Client: What surface does my minibinder cover on its target, a bacterial protein with a uroporphyrinogen decarboxylase domain?

The target sequence: MSWDVSLYKFTRRYSNIQEIPGVEQPYPPGPLSEVQTAVSDVFPGTNWNAPVWGIYDSEFGSIEFNVGKDDLVPSLALHVRASNAIVGGILRLCERLGCQAIDISDSSFLDQCEHPAAGLERWREYRDQVIERLGANCFKLFCFESLYALGIESRQ

My starting binder, 64 residues long: NDNHLSAEEIRALLRKAREMRRKVYRKIEERADDDDEEKKRRLREILNMIEFFRQVLQSQLEKM

In silico complex, binder last:
Amino acid sequence: MSWDVSLYKFTRRYSNIQEIPGVEQPYPPGPLSEVQTAVSDVFPGTNWNAPVWGIYDSEFGSIEFNVGKDDLVPSLALHVRASNAIVGGILRLCERLGCQAIDISDSSFLDQCEHPAAGLERWREYRDQVIERLGANCFKLFCFESLYALGIESRQ
Amino acid sequence: NDNHLSAEEIRALLRKAREMRRKVYRKIEERADDDDEEKKRRLREILNMIEFFRQVLQSQLEKM
């Protein structure tokens, strides 16, 4: 459960998904190390200990960056679980890499929207409805007990 | 009930949850080429539980 965004370095800048010709073949944003550096410059402290995934954590929430296993990155998939404050960073990352960002939920282009965070806001509203229905206190206790029971974490 | 957490307590739980998430991601990566689909499925379920718990905490912090 996340707000999902894909970054592509298209051969030119498009205004919407319908403008993309069937023969479009996006460029790679770059070599893996250059993409990781660009992400970490925009989102400082992104953890790359798992080479396929970069994990950015802040007080605003998190972004998971999936860049694949190839030496030449074909595209980026972002799984966002954060407040609206991080959307400006996504747009700066796009500028740095020469990419456009597509909201997977509605196929909108973030750089072509009057309100680029609209999809993220809908996801946060849905998240809050799920939390209200399920009750946060039971989940907190269950989550920690499950991790201890599975031996992933020690109680100390 | 006694579940009213301060912002500082919420931030501490968020730090712990992020640490646990990193451990689970590492285990998923170690098994990327593994044939044991049930173990991989259980790891992804654990990851989903951690992420939902983080979202509970994040939502509370945003409202403070």
């Amino acid at each position: 459960m996340s707000w999902d965004v894909s970054l592509y370095k298209f051969t030119r800048r498009y205004s919407n998904i319908q403008e993309i010709p069937g023969v479009e073949q996006p460029y790679p944003p770059g070599p893996l190390s250059e993409v990781q550096t660009a992400v970490s410059d925009v989102f400082p402290g992104t953890n790359w200990n798992a080479p396929v995934w970069g994990i950015y954590d802040s007080e605003f929430g998190s972004i998971e960056f999936n860049v694949g296993k190839d030496d030449l990155v074909p595209s980026l998939a972002l799984h966002v679980r954060a407040s609206n404050a991080i959307v400006g960073g996504i747009l700066r990352l796009c500028e740095r890499l020469g990419c456009q960002a597509i909201d997977i939920s509605d196929s909108s282009f973030l750089d072509q929207c009057e309100h680029p965070a609209a999809g993220l806001e809908r996801w946060r509203e849905y998240r809050d409805q799920v939390i209200e229905r399920l009750g946060a206190n039971c989940f907190k206790l269950f989550c920690f007990e499950s991790l201890y029971a599975l031996g992933i974490e020690s109680r100390q | 009930n006694d579940n009213h957490l301060s912002a500082e307590e919420i931030r501490a739980l968020l730090r712990k949850a992020r640490e646990m998430r990193r451990k689970v991601y590492r285990k998923i990566e170690e098994r990327a080429d593994d044939d044991d689909e049930e173990k991989k499925r259980r790891l992804r379920e654990i990851l989903n539980m951690i992420e939902f718990f983080r979202q509970v905490l994040q939502s509370q912090l945003e409202k403070m």

Consultant: Its two helices cover a greasy patch that includes the target's Phe139, Phe144, Leu147 and Leu150, strands carrying Trp53, Ile55, Asp57, Glu64 and Arg81, and a helix presenting Arg124, Arg127 and Asp128. All the structures and binding changes here are computed, and none is confirmed by measurement.

Client: Would ordering lysine in place of Arg18 give me a better binder than I have now?

Consultant: No, a worse one is predicted. Arg18, on the binder's first helix, rests against the target's Asp57, while the mutant has no reliable modelled placement. Lysine keeps the charge, so arginine's reach or flat, hydrogen-bonding tip may be what matters.

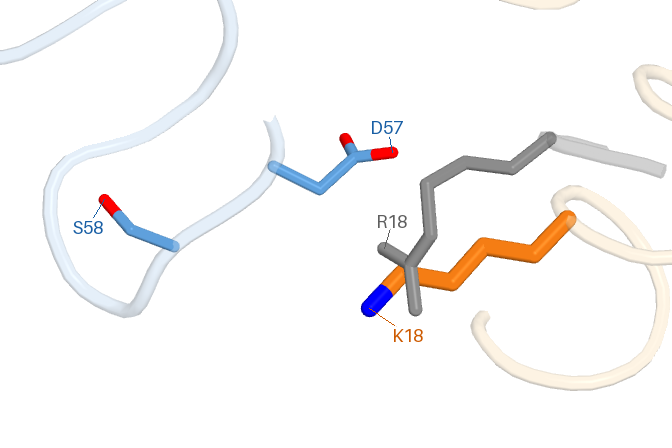
Lysine in place of Arg18 near the target's Asp57 and Ser58, with the old side chain gray, the new one orange and target residues blue. The close-ups each come from a single predicted structure, whose polar contacts are dashed; some don't hold up in repeat predictions, and the text doesn't count them.

Client: How does binding shift, if at all, with glutamate in place of Gln55?

Consultant: It shifts downward in the prediction. Gln55, on the binder's second helix, lies against the target's Arg81, Trp123 and Arg127 and hydrogen-bonds to Arg127. An acid looks suited to those arginines, but the mutant cannot be placed with confidence, leaving the loss unexplained.

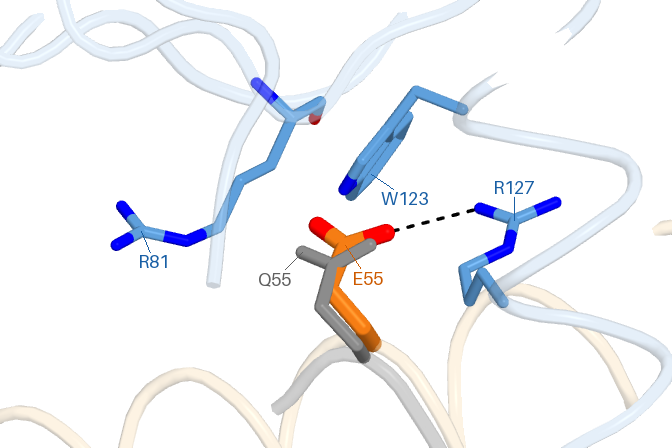
Glutamate in place of Gln55, with the target's Arg81, Trp123 and Arg127.

Client: Is binding gained or reduced with tyrosine in place of Ile50?

Consultant: Predicted binding is reduced. Ile50, on the second helix, nestles against the target's Leu147. The mutant's position is uncertain, but a large ring with a polar tip may fit that greasy spot poorly.

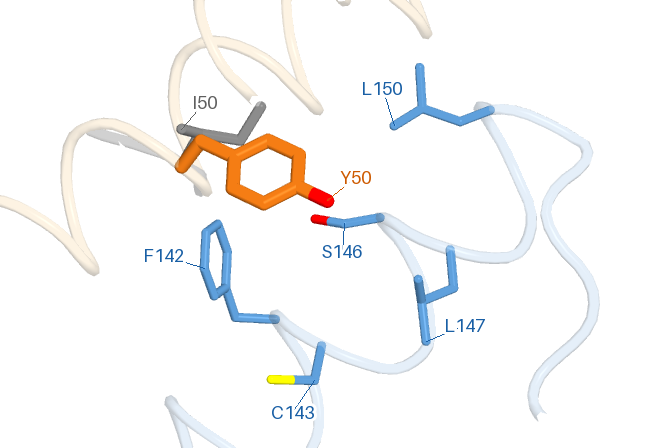
Tyrosine in place of Ile50, with the target's Phe142, Cys143, Ser146, Leu147 and Leu150.

Client: Is leucine in place of Arg54 an upgrade or a downgrade?

Consultant: A large predicted upgrade, and this mutant becomes the parent sequence. Arg54, on the second helix, makes a salt bridge to the target's Asp57 and a hydrogen bond to Ser62, whereas leucine keeps no consistent contact. The contacts don't explain the gain. Possibly it relieves crowding of positive charge, since the binder's Arg18 and Arg21 also converge on Asp57.

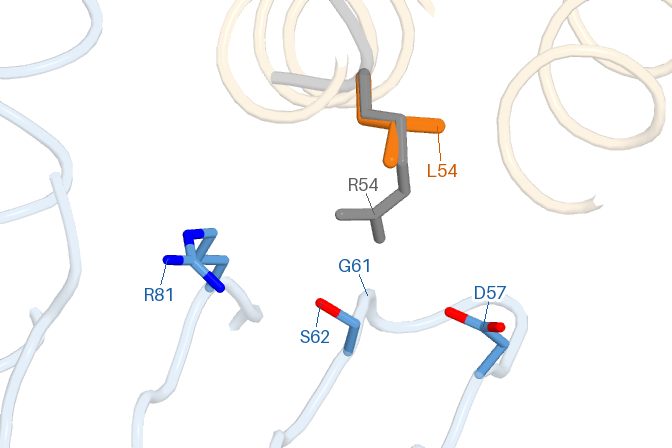
Leucine in place of Arg54, with the target's Asp57, Gly61, Ser62 and Arg81.

Client: With threonine in place of Ile46, does binding go down?

Consultant: No, it is expected to stay about level, so the parent sequence stands. Ile46, on the second helix, sits against the target's Ser146 and Leu150. The smaller threonine only grazes Leu150, and the binder's Lys16 loses its salt bridge to the target's Glu153. Neither loss seems costly.

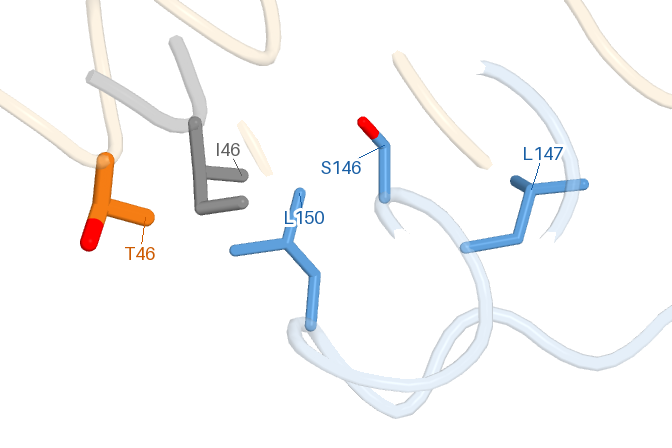
Threonine in place of Ile46, with the target's Ser146, Leu147 and Leu150.

Client: Is histidine in place of Arg22, together with lysine in place of Arg26, predicted to improve on the parent sequence?

Consultant: No, it is roughly equal, and neither mutation is kept. On the first helix, Arg22 only brushes the target's Asn47 and Asp57, while histidine hydrogen-bonds to Asn47 and Asn49. Either residue at 26 just skims the target's Asn49. The binder also loses the Lys16 bridge and Gln55's hydrogen bond to the target's Arg127, perhaps offsetting the new bonds.

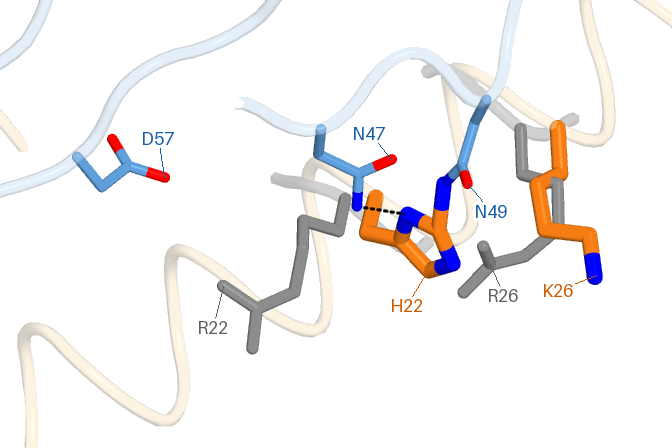
Histidine in place of Arg22 and lysine in place of Arg26, with the target's Asn47, Asn49 and Asp57.

Client: Would tyrosine in place of Leu43 give me a better binder?

Consultant: No, an equivalent one by prediction, so leucine stays. This second-helix residue has only a glancing contact with the target's Ile152, and tyrosine finds no lasting partner. The binder's Lys16 bridge again disappears without evident cost.

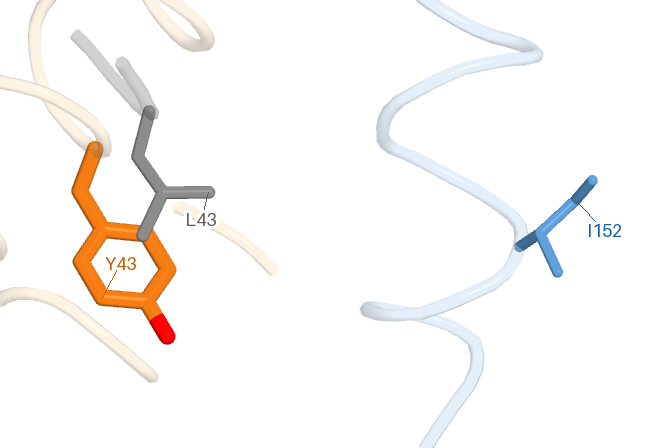
Tyrosine in place of Leu43, with the target's Ile152.

Client: How does binding shift with alanine in place of Lys39?

Consultant: Computed binding hardly shifts, and the parent sequence is unchanged. Lys39, early in the second helix, just reaches the target's Leu150, and alanine makes no regular contact. So light a touch probably contributes little.

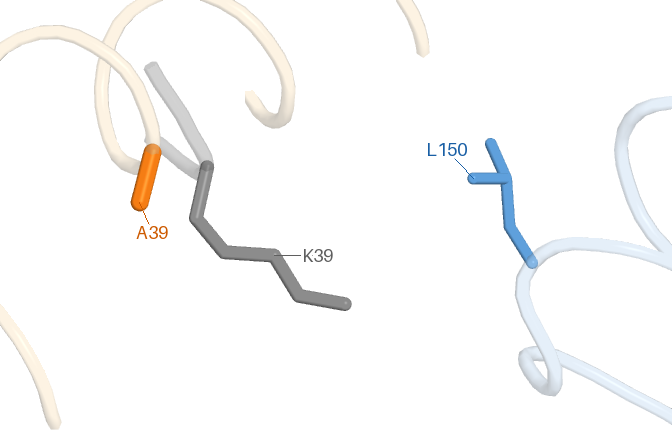
Alanine in place of Lys39, with the target's Leu150.

Client: Is binding gained or reduced with isoleucine in place of Leu43?

Consultant: Neither; it is predicted to be about the same, so this isn't kept. A faint contact with the target's Ile152 gives way to one with Leu150, and the binder's Met49 settles against the target's Phe139. Position 43 seems peripheral enough to accept leucine, isoleucine or tyrosine.

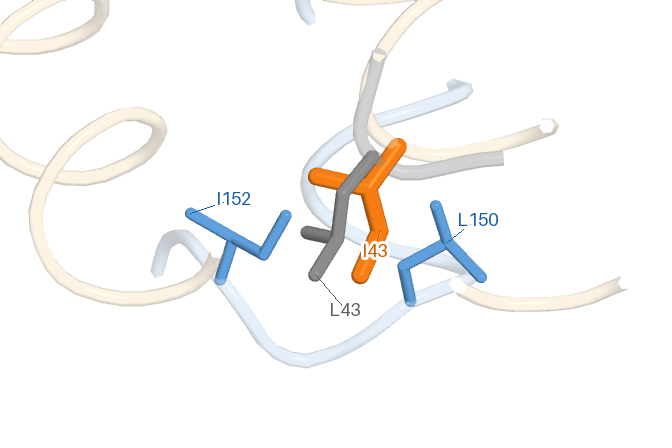
Isoleucine in place of Leu43, with the target's Leu150 and Ile152.

Client: Is tyrosine in place of Arg21, plus glutamate in place of Gln58, an upgrade or a downgrade?

Consultant: A large predicted downgrade. In the parent sequence, Arg21 bridges to the target's Asp57, and Gln58 hydrogen-bonds to the backbone of the target's Glu59. The mutant has no dependable placement. Tyrosine removes a positive charge, and glutamate brings a negative one toward an acidic loop while giving up a hydrogen-bond donor. Either or both could be responsible.

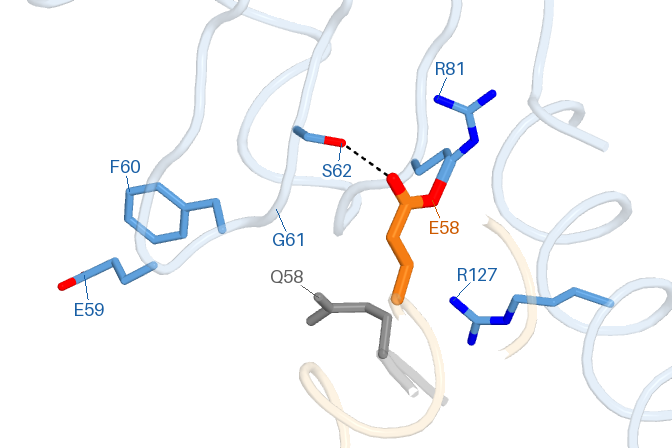
Glutamate in place of Gln58, with the target's Glu59 to Ser62, Arg81 and Arg127.

Client: With asparagine in place of Glu51 and alanine in place of Ser59, does binding go down?

Consultant: No, the prediction goes up instead, and both mutations join the parent sequence. On the second helix, Glu51 forms a salt bridge with the target's Arg81; asparagine still leans on Arg81 and hydrogen-bonds to the target's Glu64. Alanine trades Ser59's hydrogen bond to the target's Asp128 for light contacts with Arg127, Asp128 and Ile131.

The binder's Lys16 bridge is lost, but its Arg21 gains a hydrogen bond to the target's Ser62 and a bridge to Glu64, despite nearing the positive Arg81. Removing an acid near Glu64 may favor this network, though neither mutation can be credited alone.

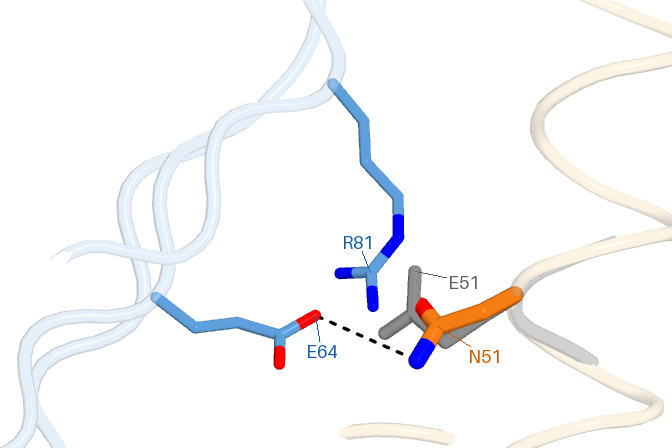
Asparagine in place of Glu51, with the target's Glu64 and Arg81.

Client: Is asparagine in place of Ile50 predicted to be an improvement?

Consultant: No, a step backward. The contact with the target's Leu147 vanishes, as does a hydrogen bond from the binder's Glu29 to the backbone of the target's Val52. With tyrosine also faring poorly, this site seems to prefer a medium-sized, nonpolar side chain.

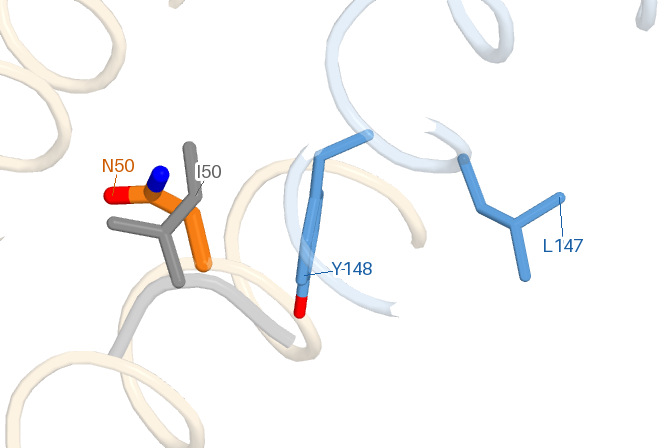
Asparagine in place of Ile50, with the target's Leu147 and Tyr148.

Client: Would ordering aspartate in place of Glu29 give me a better binder?

Consultant: No, an equivalent one is expected, and glutamate stays. Glu29, on the first helix, lies along the target's Ala50, Pro51 and Val52, with that backbone hydrogen bond. The shorter aspartate reaches only Ala50, so the other contacts appear dispensable.

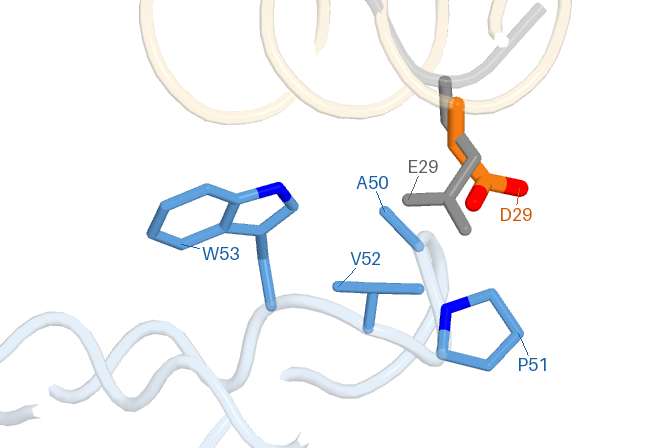
Aspartate in place of Glu29, with the target's Ala50 to Trp53.

Client: How does binding shift with aspartate in place of Gln55?

Consultant: It shifts upward in the prediction, making this the parent sequence. Glutamine touches the target's Arg81, Trp123 and Arg127, while aspartate touches only Arg127, without a salt bridge. The binder's Lys16 and Lys23 gain bridges to the target's Glu153 and its Ile46 meets the target's Ser146, while its Phe52 leaves the target's Phe142.

A shorter side chain may let the binder seat differently. Charge alone is a doubtful explanation, given glutamate's result, although that mutation is made in the starting sequence.

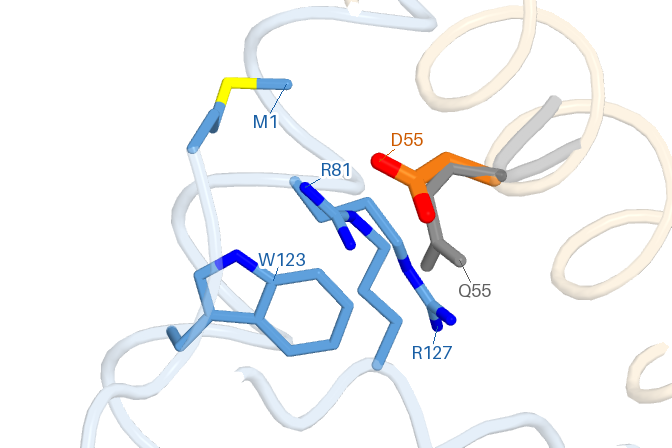
Aspartate in place of Gln55, with the target's Met1, Arg81, Trp123 and Arg127.

Client: Is binding gained or reduced with methionine in place of Ile46 and tyrosine in place of Phe52?

Consultant: Neither; predicted binding is about unchanged, and the pair isn't kept. Like isoleucine, methionine covers the target's Ser146, Leu147 and Leu150. Phe52 touches the target's Met1 and Leu134, whereas tyrosine touches Ile131, Leu134 and Leu141 and hydrogen-bonds to the Gly135 backbone. The binder's Val56 gains the target's Ala136, but its Met20 loses the target's Phe144, so the changes may cancel.

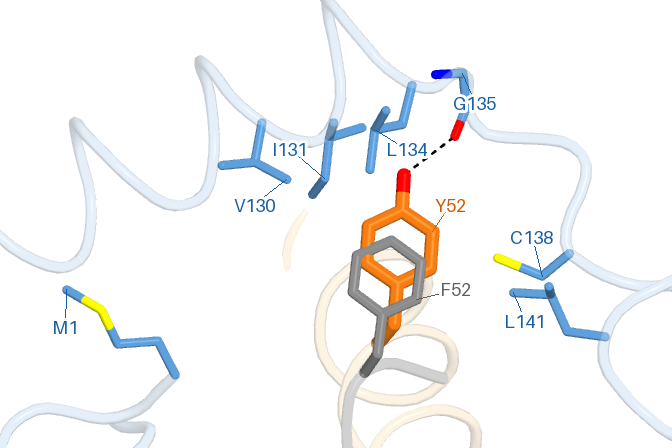
Tyrosine in place of Phe52, with target residues including Met1, Ile131, Leu134, Gly135 and Leu141.

Client: Is leucine in place of Arg18 an upgrade or a downgrade?

Consultant: A large predicted downgrade. Arg18 now bridges to the target's Asp57 and hydrogen-bonds to the Ser58 backbone. Leucine can do neither and lies against the target's Ile55 and Glu64 in a changed pose. The binder's Arg11 takes over at Asp57, its Arg21 loses the target's Asp57 and Ser62, and its Arg22 leaves the target's Asn47. Together with the lysine result, this suggests Arg18 holds the first helix in register.

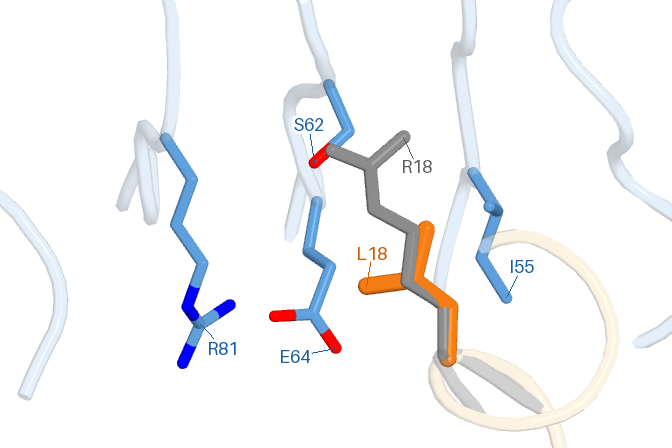
Leucine in place of Arg18, with the old binder overlaid on the new pose and the target's Ile55, Ser62, Glu64 and Arg81.

Client: Which design comes out best overall?

Consultant: The one with asparagine in place of Glu51, leucine in place of Arg54, aspartate in place of Gln55 and alanine in place of Ser59. It is predicted to bind far better than the start, with a confidently modelled interface.

Its sequence: NDNHLSAEEIRALLRKAREMRRKVYRKIEERADDDDEEKKRRLREILNMINFFLDVLQAQLEKM

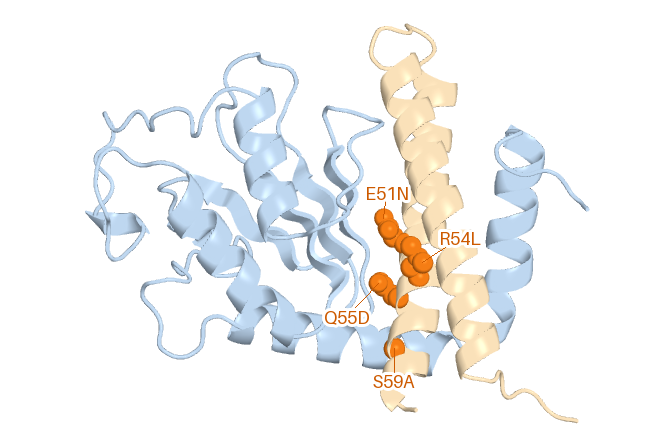
The whole final complex, with the target pale blue, the binder pale orange and side chains that differ from the start as orange spheres.

Client: So what does this target want from a binder?

Consultant: The predictions favor binder arginines at 18 and 21 facing the target's Asp57, and Gln58 at the Glu59 backbone, though the evidence for 21 and 58 comes from one joint mutant. They favor leucine over another arginine at 54, a short aspartate at 55 beside the target's Arg127, and asparagine at 51 paired with alanine at 59.

The greasy patch suits isoleucine at binder position 50, with Met20, Phe52, Phe53 and Val56 supplying further nonpolar contact. The binder's Tyr25 meets the target's Trp53 and Glu64, and its Glu62 pairs with the target's Arg124 and Arg127, though neither is varied. Binder positions 22, 26, 29, 39, 43 and 46 tolerate the mutations tried.

The predictions argue against lysine or leucine at 18, tyrosine or asparagine at 50, tyrosine at 21 combined with glutamate at 58, and, at least in the starting sequence, glutamate at 55.